# Editing a helical minibinder against a Rab protein

The target is a Ras-related Rab protein from Heterotrichida, a member of the family of small GTPases that direct membrane traffic.

Target sequence: MSFYKVLVIGDVGVGKTSMVNRIVYNTFSEKYKATIGCEFGLKIIEINGESIRIQLWDLAGQDRLGGISRLYCRDANGAIVVNDVTREGNLKQACAWKNSVDENVCMADGTPIPMVLCANKSDMLPPESSITDETIQRFALENKFVAGFLTSSKTGLNTNEALLQLVEKIMSKHKKTTDTTEESVRKQAARKLEPKTQSNAGKKGCC

Starting binder, a 66-residue minibinder: GNEARLRMLRRMARAIARRWDYLDEQRALNPGDGELVAAIDREQEALIDALNEVMLQYALTLIAMQ

Computed backbone of the complex, before any changes:
């Protein structure tokens, strides 16, 4: 059974677990008690008539100085970087998280896995704030995120939209990789198959 | 039941993470011990595989509950 692995990362207290609960259960707290802890979630979405299974890896209990452990990154297809839009330096922290992922995992073609920026707790911004959808999106694109969103796990603002745009990008990259692999397999069909090579331990990130 | 299985799988994932951290500490304490470092690297690769398997079983359990 195939599905996409999506990391949910960010500093302690930015609302990662609340965002996973919003995405998975469309509630702020109800499903927290029922079945699934805050560490792992499953979301099924429909895109172009296709059911896509998304496993969310909520790393809330794995707070580490300096970023994400290599233990969690292998075979990740994408990431949601969550920051608290009300904290000083929050955008710089978001980039540090992205860099940590880039150091540990990449696509088959060597490019970074797709990531979206979720500038969370936007419901707490004062009305006069200069932080807008436009400023977050511009920052995200300048820093090689697929997109950036003002989000609120509390109200649900843009949480599903961020996931959807991430998953569409993941699907686009996987389609290109699959097409390339199929082409390579057709060329090799005229020759004997060689034994499959296993990945070596300690592989570093590709970015 | 399935909820107990999910709790068990979360405990396994946490145990894997704790073992990983312990191995990182041992590497840092023994940087010049090449045989130990190689053994740590091999075990850490196995821990990655184990975590991926635990997470696969977690996802399959969630699907079965639907």
């Amino acid at each position: 059974m195939s599905f996409y692995k999506v990391l949910v990362i960010g500093d302690v207290g930015v609302g990662k677990t609340s965002m996973v609960n919003r995405i998975v259960y469309n509630t702020f707290s109800e499903k927290y008690k029922a079945t699934i802890g805050c560490e792992f979630g499953l979301k099924i979405i429909e895109i172009n008539g296709e059911s896509i299974r998304i496993q969310l890896w909520d790393l809330a209990g794995q707070d580490r100085l300096g970023g994400i452990s290599r233990l969690y990154c292998r075979d990740a297809n994408g990431a949601i970087v969550v920051n608290d839009v009300t904290r000083e330096g929050n955008l710089k922290q978001a980039c540090a998280w992205k860099n940590s992922v880039d150091e540990n995992v990449c696509m088959a073609d060597g490019t970074p896995i797709p990531m979206v920026l979720c500038a969370n707790k936007s419901d707490m911004l004062p009305p006069e704030s200069s932080i807008t959808d436009e400023t977050i999106q511009r920052f995200a694109l300048e820093n090689k995120f697929v997109a950036g969103f003002l989000t609120s796990s509390k109200t649900g603002l843009n949480t599903n939209e961020a996931l959807l745009q991430l998953v569409e990008k993941i699907m686009s990259k996987h389609k290109k990789t699959t097409d390339t692999t199929e082409e390579s397999v057709r060329k090799q069909a005229a020759r004997k198959l060689e034994p499959k090579t296993q990945s070596n331990a300690g592989k570093k990130g590709c970015c | 039941g399935n909820e107990a299985r999910l709790r068990m799988l979360r405990r396994m994932a946490r145990a894997i993470a704790r073992r990983w951290d312990y191995l990182d500490e041992q590497r840092a304490l023994n940087p010049g011990d090449g045989e130990l470092v190689a053994a740590i690297d091999r075990e850490q690769e196995a821990l990655i595989d184990a975590l991926n398997e635990v997470m696969l079983q977690y996802a399959l359990t969630l699907i079965a509950m639907q």

The site spans target strands carrying Phe40, Leu42, Gln55 and Trp57, a helical stretch with Arg70, Leu71 and Tyr72, and loops that include Phe3, Ile36 and Arg74. The binder lays two helices across it. Every structure and effect on binding described here is computed, with an interface score standing in for experiment.

## Trial 1: L56I

Leu56, on the binder's second helix, rests against the target's Phe3. With isoleucine in its place, predicted binding is essentially unchanged. Ile56 leaves Phe3 and only grazes the target's Gln55, so that leucine contact seems dispensable. The starting design remains the best design so far.

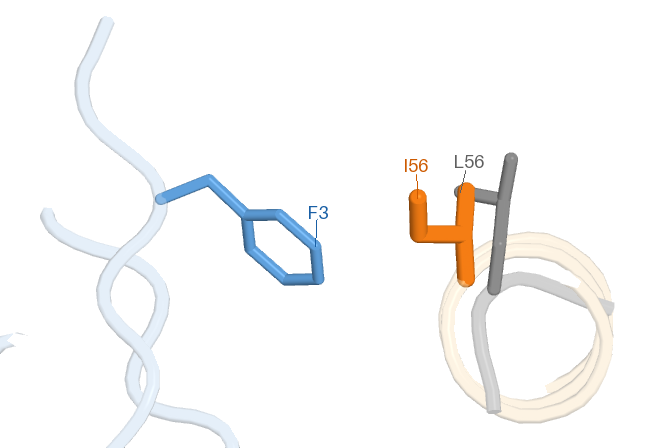
L56I beside the target's Phe3, with the old side chain gray, the new one orange and target residues blue. Only one of the repeated predictions is pictured each time, with dashes for its possible hydrogen bonds; some don't hold up in repeat predictions, and the text doesn't count them.

## Trial 2: M55I/L62F

Both edits fall on the second helix. Met55 lies against the target's Phe40, Gln55 and Trp57, with a backbone hydrogen bond to Gln55, while Leu62 touches the target's Leu42.

The variant is far inferior by the score, has no reliable pose and is dropped. Branched isoleucine may fit poorly where flexible methionine sits, or phenylalanine may crowd Leu42; this trial cannot separate the two.

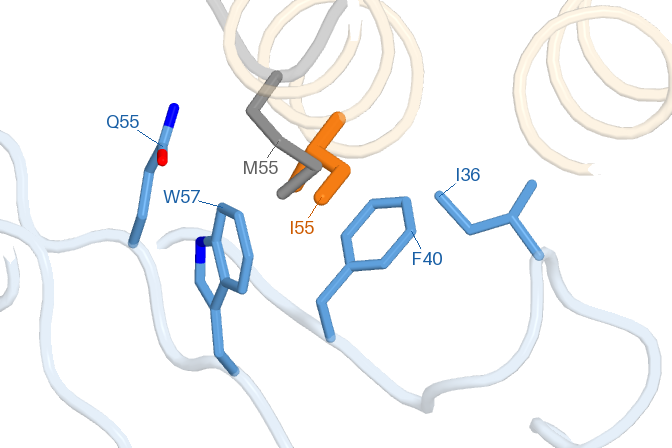
M55I with the target's Ile36, Phe40, Gln55 and Trp57.

## Trial 3: I48Y

Ile48, on the second helix, nestles against the target's Leu71 and Arg74. Tyrosine here weakens predicted binding.

Tyr48 hydrogen-bonds to the target's Asp75 and the backbone of Arg74, but it leaves Leu71 and the pose shifts. Although binder Asp24 gains a salt bridge to target Arg70, binder Glu45 loses its own, and binder Trp20 and Leu51 lose contacts with target Ser69 and Tyr72, respectively. The large ring probably disturbs more than its hydrogen bonds repay, and Ile48 stays.

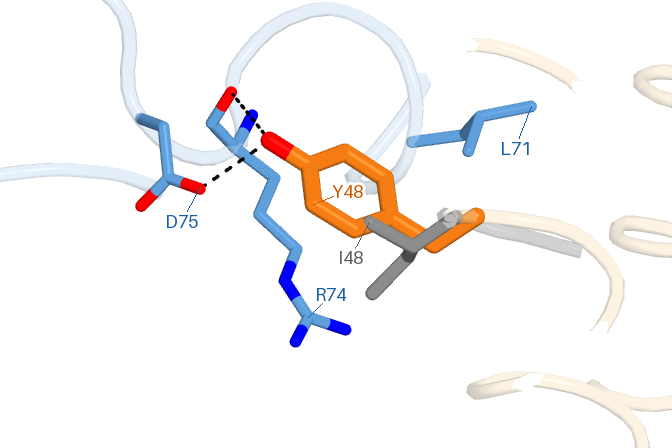
I48Y near the target's Leu71, Arg74 and Asp75, with the old binder overlaid on the new pose.

## Trial 4: L51Y/N52G

On the second helix, Leu51 sits among the target's Trp57, Leu71 and Tyr72. Its neighbor Asn52 just brushes target Lys5, Trp57, Arg74 and Asp75.

Predicted binding is much weaker, with no dependable pose, and neither edit is kept. Tyrosine may overfill the hydrophobic patch and glycine may loosen the helix, so either could be responsible.

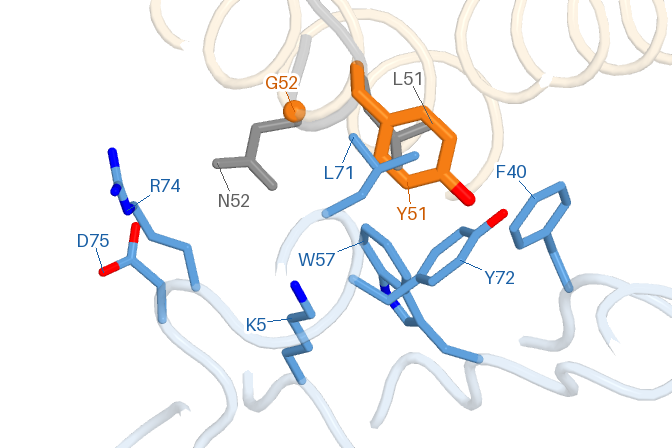
L51Y/N52G overlaid on the earlier pose, near target residues including Lys5, Trp57, Leu71 and Tyr72.

## Trial 5: E45D

Glu45, on the second helix, forms salt bridges with the target's Arg70 and Arg74. Aspartate keeps the charge on a shorter side chain, and the result is superior by the score.

Asp45 pairs with Arg74 alone, while binder Asn52 gains a hydrogen bond to that arginine's backbone. The shorter acid may let the helix settle more favorably against the loop. E45D joins the best design so far.

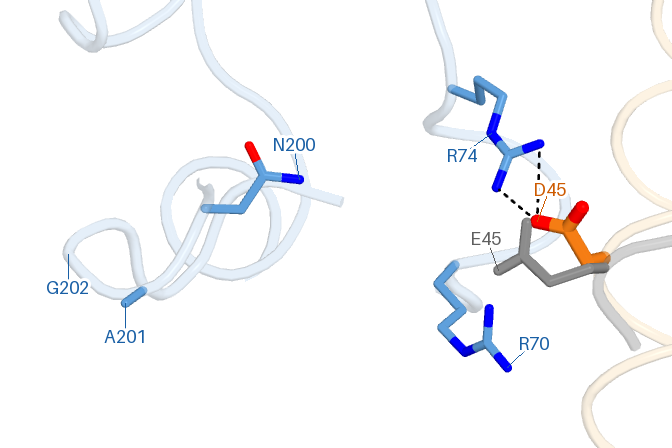
E45D with target residues including Arg70 and Arg74.

## Trial 6: L62I

Leu62, near the end of the second helix, leans on the target's Leu42. Swapping in isoleucine makes little difference to the score. Ile62 touches the same residue, suggesting that either hydrophobic shape will serve. Leucine is retained.

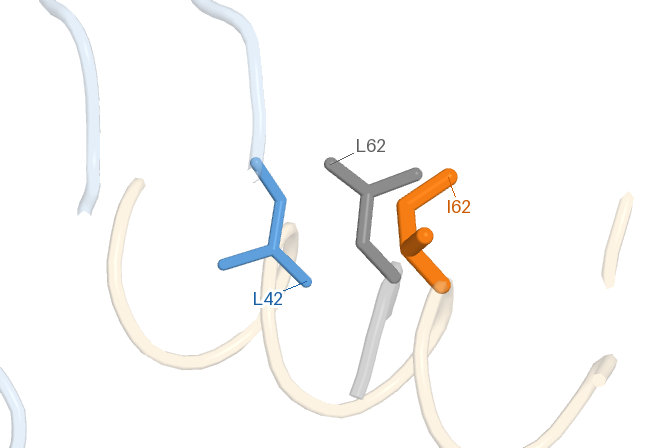
L62I next to the target's Leu42.

## Trial 7: M55L

In the best design so far, binder Met55 lies against the target's Phe40 and Trp57. Changing it to leucine leaves predicted binding far weaker, and no convincing pose emerges.

This time the edit stands alone. Both branched replacements have fared badly, which suggests that methionine's slender, flexible chain is what fits against these rings. Met55 stays, and the effect of the earlier L62F remains unknown.

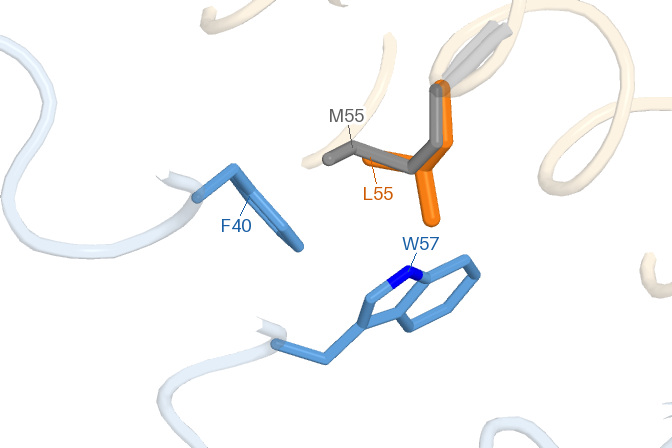
M55L overlaid on the earlier pose, beside the target's Phe40 and Trp57.

## Trial 8: L47Y

Leu47, on the second helix, makes only glancing contact with the target's Leu71. The tyrosine variant proves far inferior by the score and is set aside.

Tyr47 touches Leu71 just as lightly, and binder Asp45 even gains a salt bridge to target Arg70. The contacts do not explain the loss.

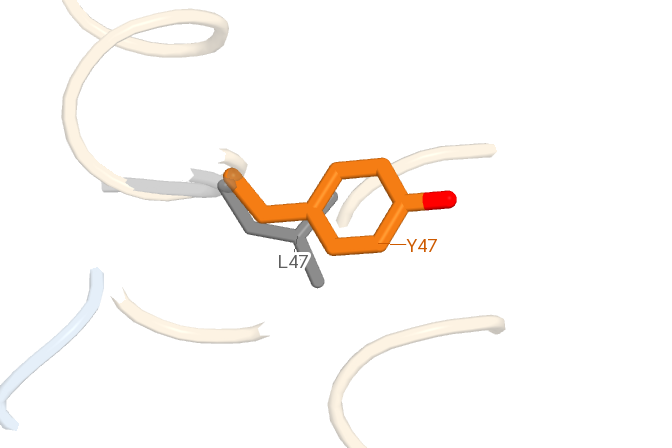
L47Y with the old binder overlaid on the new pose and no target residue close enough to draw.

## Trial 9: A17R/A59S

Ala17, on the first helix, scarcely reaches the target's Leu71 and Tyr72. Ala59, on the second, touches the target's Phe3. Together the edits strengthen predicted binding.

Arg17 lies against Leu71 and Tyr72 and hydrogen-bonds to the tyrosine. Ser59 keeps Phe3, adds target Leu42 and hydrogen-bonds to target Gln55. Binder Arg14 and Ile48 also pick up target Ile36 and Arg70, respectively. Each new side chain seems to reach a polar partner that alanine cannot, though the credit cannot be divided. Both are carried forward.

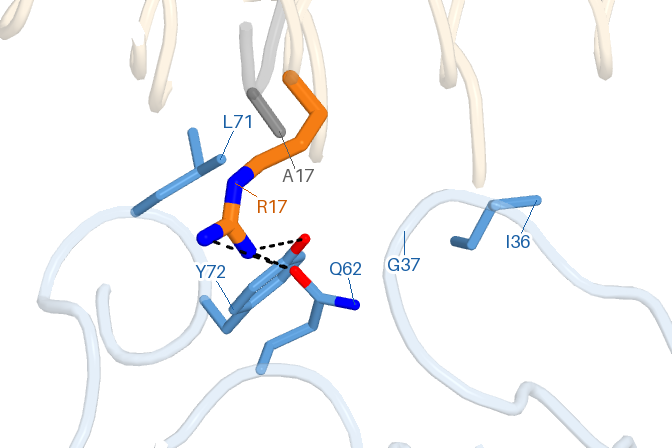
A17R among the target's Ile36, Gly37, Gln62, Leu71 and Tyr72.

## Trial 10: R17N/N52Y

Binder Arg17 contacts the target's Leu71 and Tyr72, while binder Asn52 now hydrogen-bonds to target Lys5 and the backbone of Arg74. By the score, the double edit is greatly inferior, and its pose is too uncertain to read.

Asparagine is probably too short to do arginine's job, and tyrosine may be too bulky at position 52. Either or both could matter, and neither is adopted.

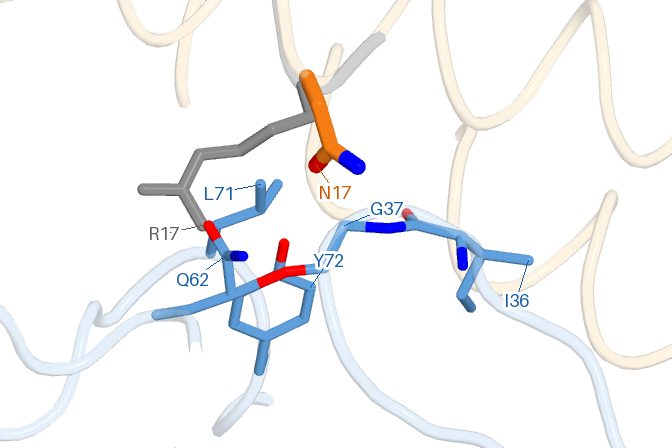
R17N overlaid on the earlier pose, near the target's Gly37, Gln62, Leu71 and Tyr72.

## Trial 11: N52S

This edit alters only binder Asn52, with its hydrogen bonds to the target's Lys5 and Arg74 backbone. Predicted binding comes out weaker.

Ser52 holds no steady contact with the target. Binder Ile16 gains target Leu71, but binder Arg14 and Ser59 lose Ile36 and Leu42, respectively. Serine likely lacks the reach of asparagine's amide, so Asn52 remains.

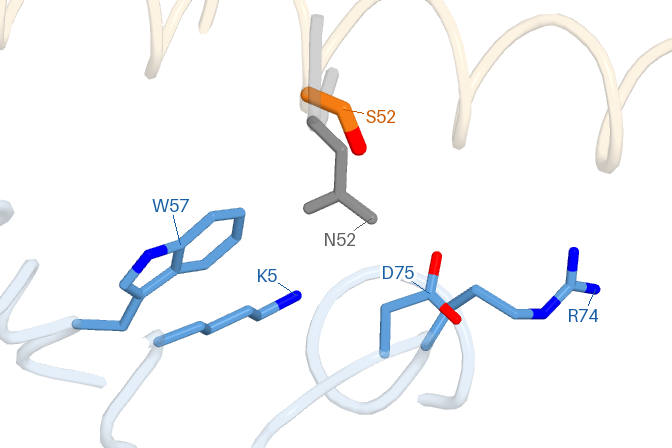
N52S with the target's Lys5, Trp57, Arg74 and Asp75.

## Trial 12: A13G

Ala13, on the first helix, sets its methyl group against the target's Ile36. Glycine is about level with it by the score. Gly13 hardly touches Ile36, implying that this small contact contributes little. Alanine stays.

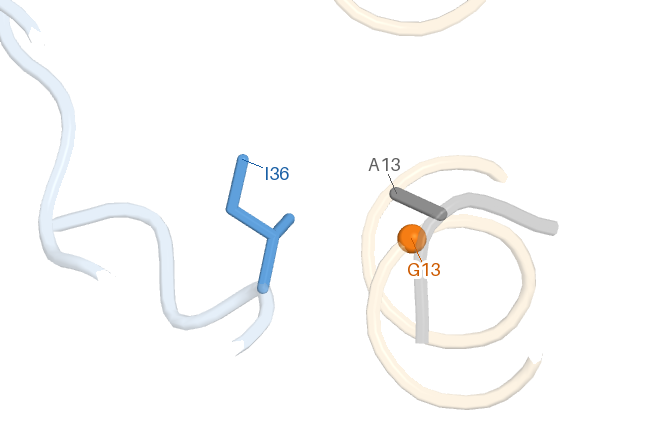
A13G beside the target's Ile36.

## Trial 13: L60V

Leu60, on the second helix, rests on the target's Phe3. With valine there, predicted binding is stronger.

Val60 still touches Phe3, and binder Ile63 gains contacts with the target's Met1 and Ile44. The smaller side chain may allow this end of the helix to sit closer. L60V becomes part of the best design so far.

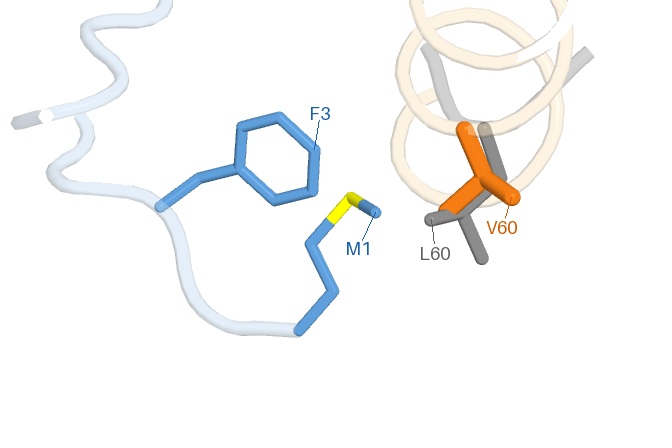
L60V near the target's Met1 and Phe3.

## Trial 14: R17M/S59N

Binder Arg17 now hydrogen-bonds to the target's Gln62, Tyr72 and Gly37 backbone, and also touches Leu71. Binder Ser59 meets target Phe3 and hydrogen-bonds to Gln55. Replacing both makes predicted binding much weaker.

Met17 merely skims target Glu39 and Leu71, and Asn59 touches Phe3, Leu42 and Gln55 without the hydrogen bond. The pose shifts, and the first helix loses contacts with target Ala34, Thr35 and Ile36 while gaining others with Phe40 and Ser69. Lost hydrogen bonds are a plausible cause, but neither edit is isolated. Both are discarded.

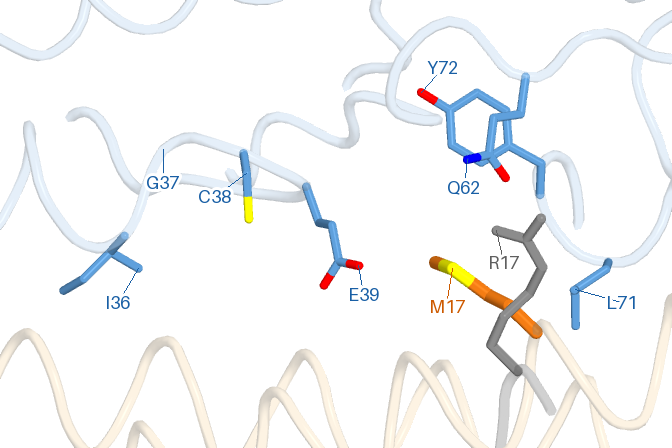
R17M with target residues including Gly37, Glu39, Gln62, Leu71 and Tyr72.

## Trial 15: L51E/Y58L

Binder Leu51 occupies the target's Trp57, Leu71 and Tyr72 patch. Further along the second helix, Tyr58 lies against target Ala34 and Phe40 and hydrogen-bonds to the backbone of Tyr32.

This pair is far inferior by the score and yields no trustworthy pose. Glutamate would put a charge in a hydrophobic patch, and leucine cannot supply tyrosine's hydrogen bond. Either might account for the loss, and both original residues stay.

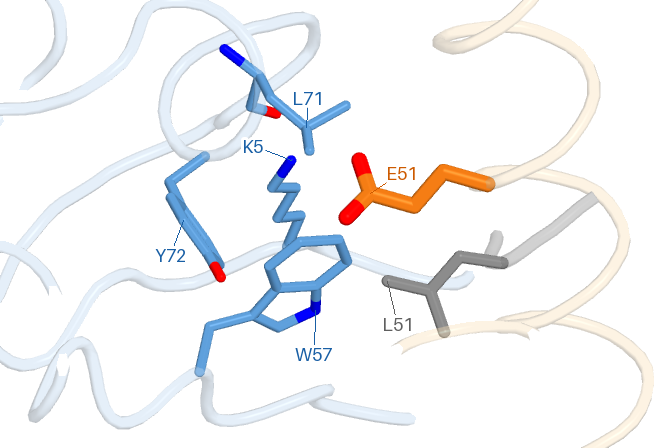
L51E near the target's Lys5, Trp57, Leu71 and Tyr72.

## Trial 16: I16M

Ile16, on the first helix, is only just in touch with the target's Leu71. Methionine leaves predicted binding about where it was. Met16 is equally peripheral, which probably explains the indifference, and it is not kept.

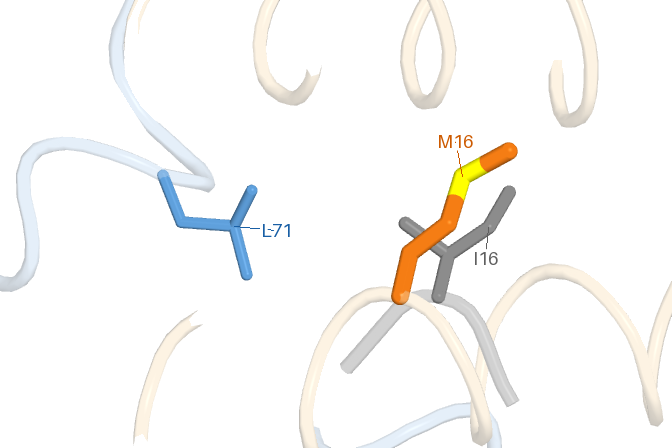
I16M beside the target's Leu71.

## Trial 17: R10Y

Arg10, on the first helix, sits against the target's Ala34. Tyrosine here is neither superior nor inferior by any clear margin in the score.

Tyr10 spreads over target Ala34, Thr35 and Ile36 and hydrogen-bonds to the Thr35 backbone, but binder Arg14 loses its contact with Ile36. The gain and loss may cancel out. Arg10 stays.

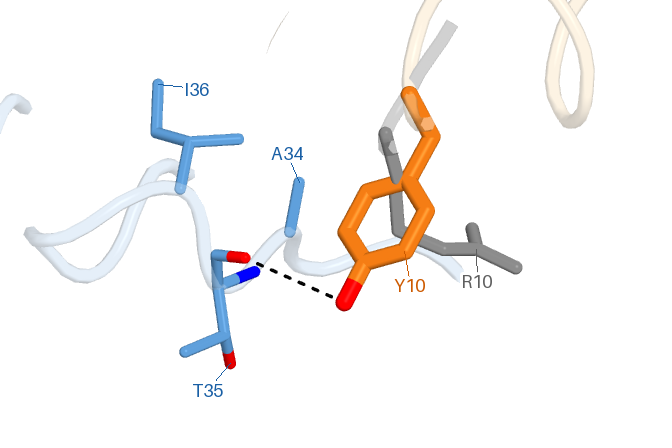
R10Y with the target's Ala34, Thr35 and Ile36.

## The overall best design

The best design carries A17R/E45D/A59S/L60V. It is far superior to the start by the score, and its interface is predicted with confidence.

Final sequence: GNEARLRMLRRMARAIRRRWDYLDEQRALNPGDGELVAAIDREQDALIDALNEVMLQYSVTLIAMQ

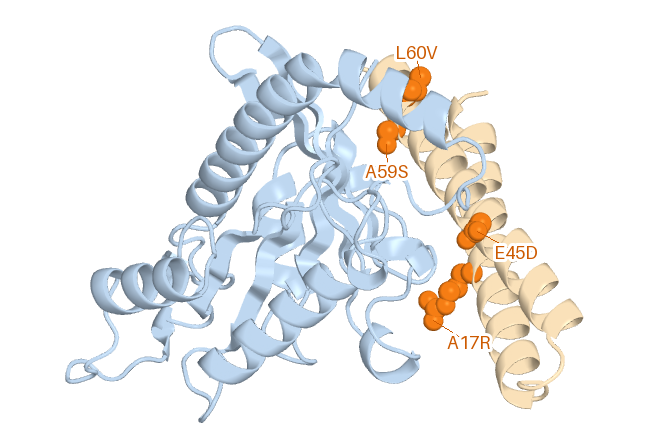
The whole final complex, with the target pale blue, the binder pale orange and side chains that differ from the start as orange spheres.

## What this target wants from a binder

The predictions favor a closely fitted hydrophobic center on the binder's second helix. The clearest case is Met55 against target Phe40 and Trp57, where even leucine is very costly. Ile48 suits the target's Leu71 and Arg74 better than tyrosine does. Leu51 in the Trp57, Leu71 and Tyr72 patch and Tyr58 on Phe40 also look worth keeping, although they are changed only in paired edits.

Around that center, the predictions favor polar side chains of the right length: binder Asp45 for target Arg74, and binder Asn52 for target Lys5. Binder Arg17, reaching target Gly37, Gln62 and Tyr72, and binder Ser59, bonding to target Gln55, are supported as a pair. Near the target's Phe3, a compact valine at binder position 60 is preferred to leucine.

Binder positions 10, 13, 16, 56 and 62 tolerate the single edits tried, without clear gain. The predictions argue against branching at 55, shortening at 52 and tyrosine at 47 or 48, and they caution against bulk or charge at 51.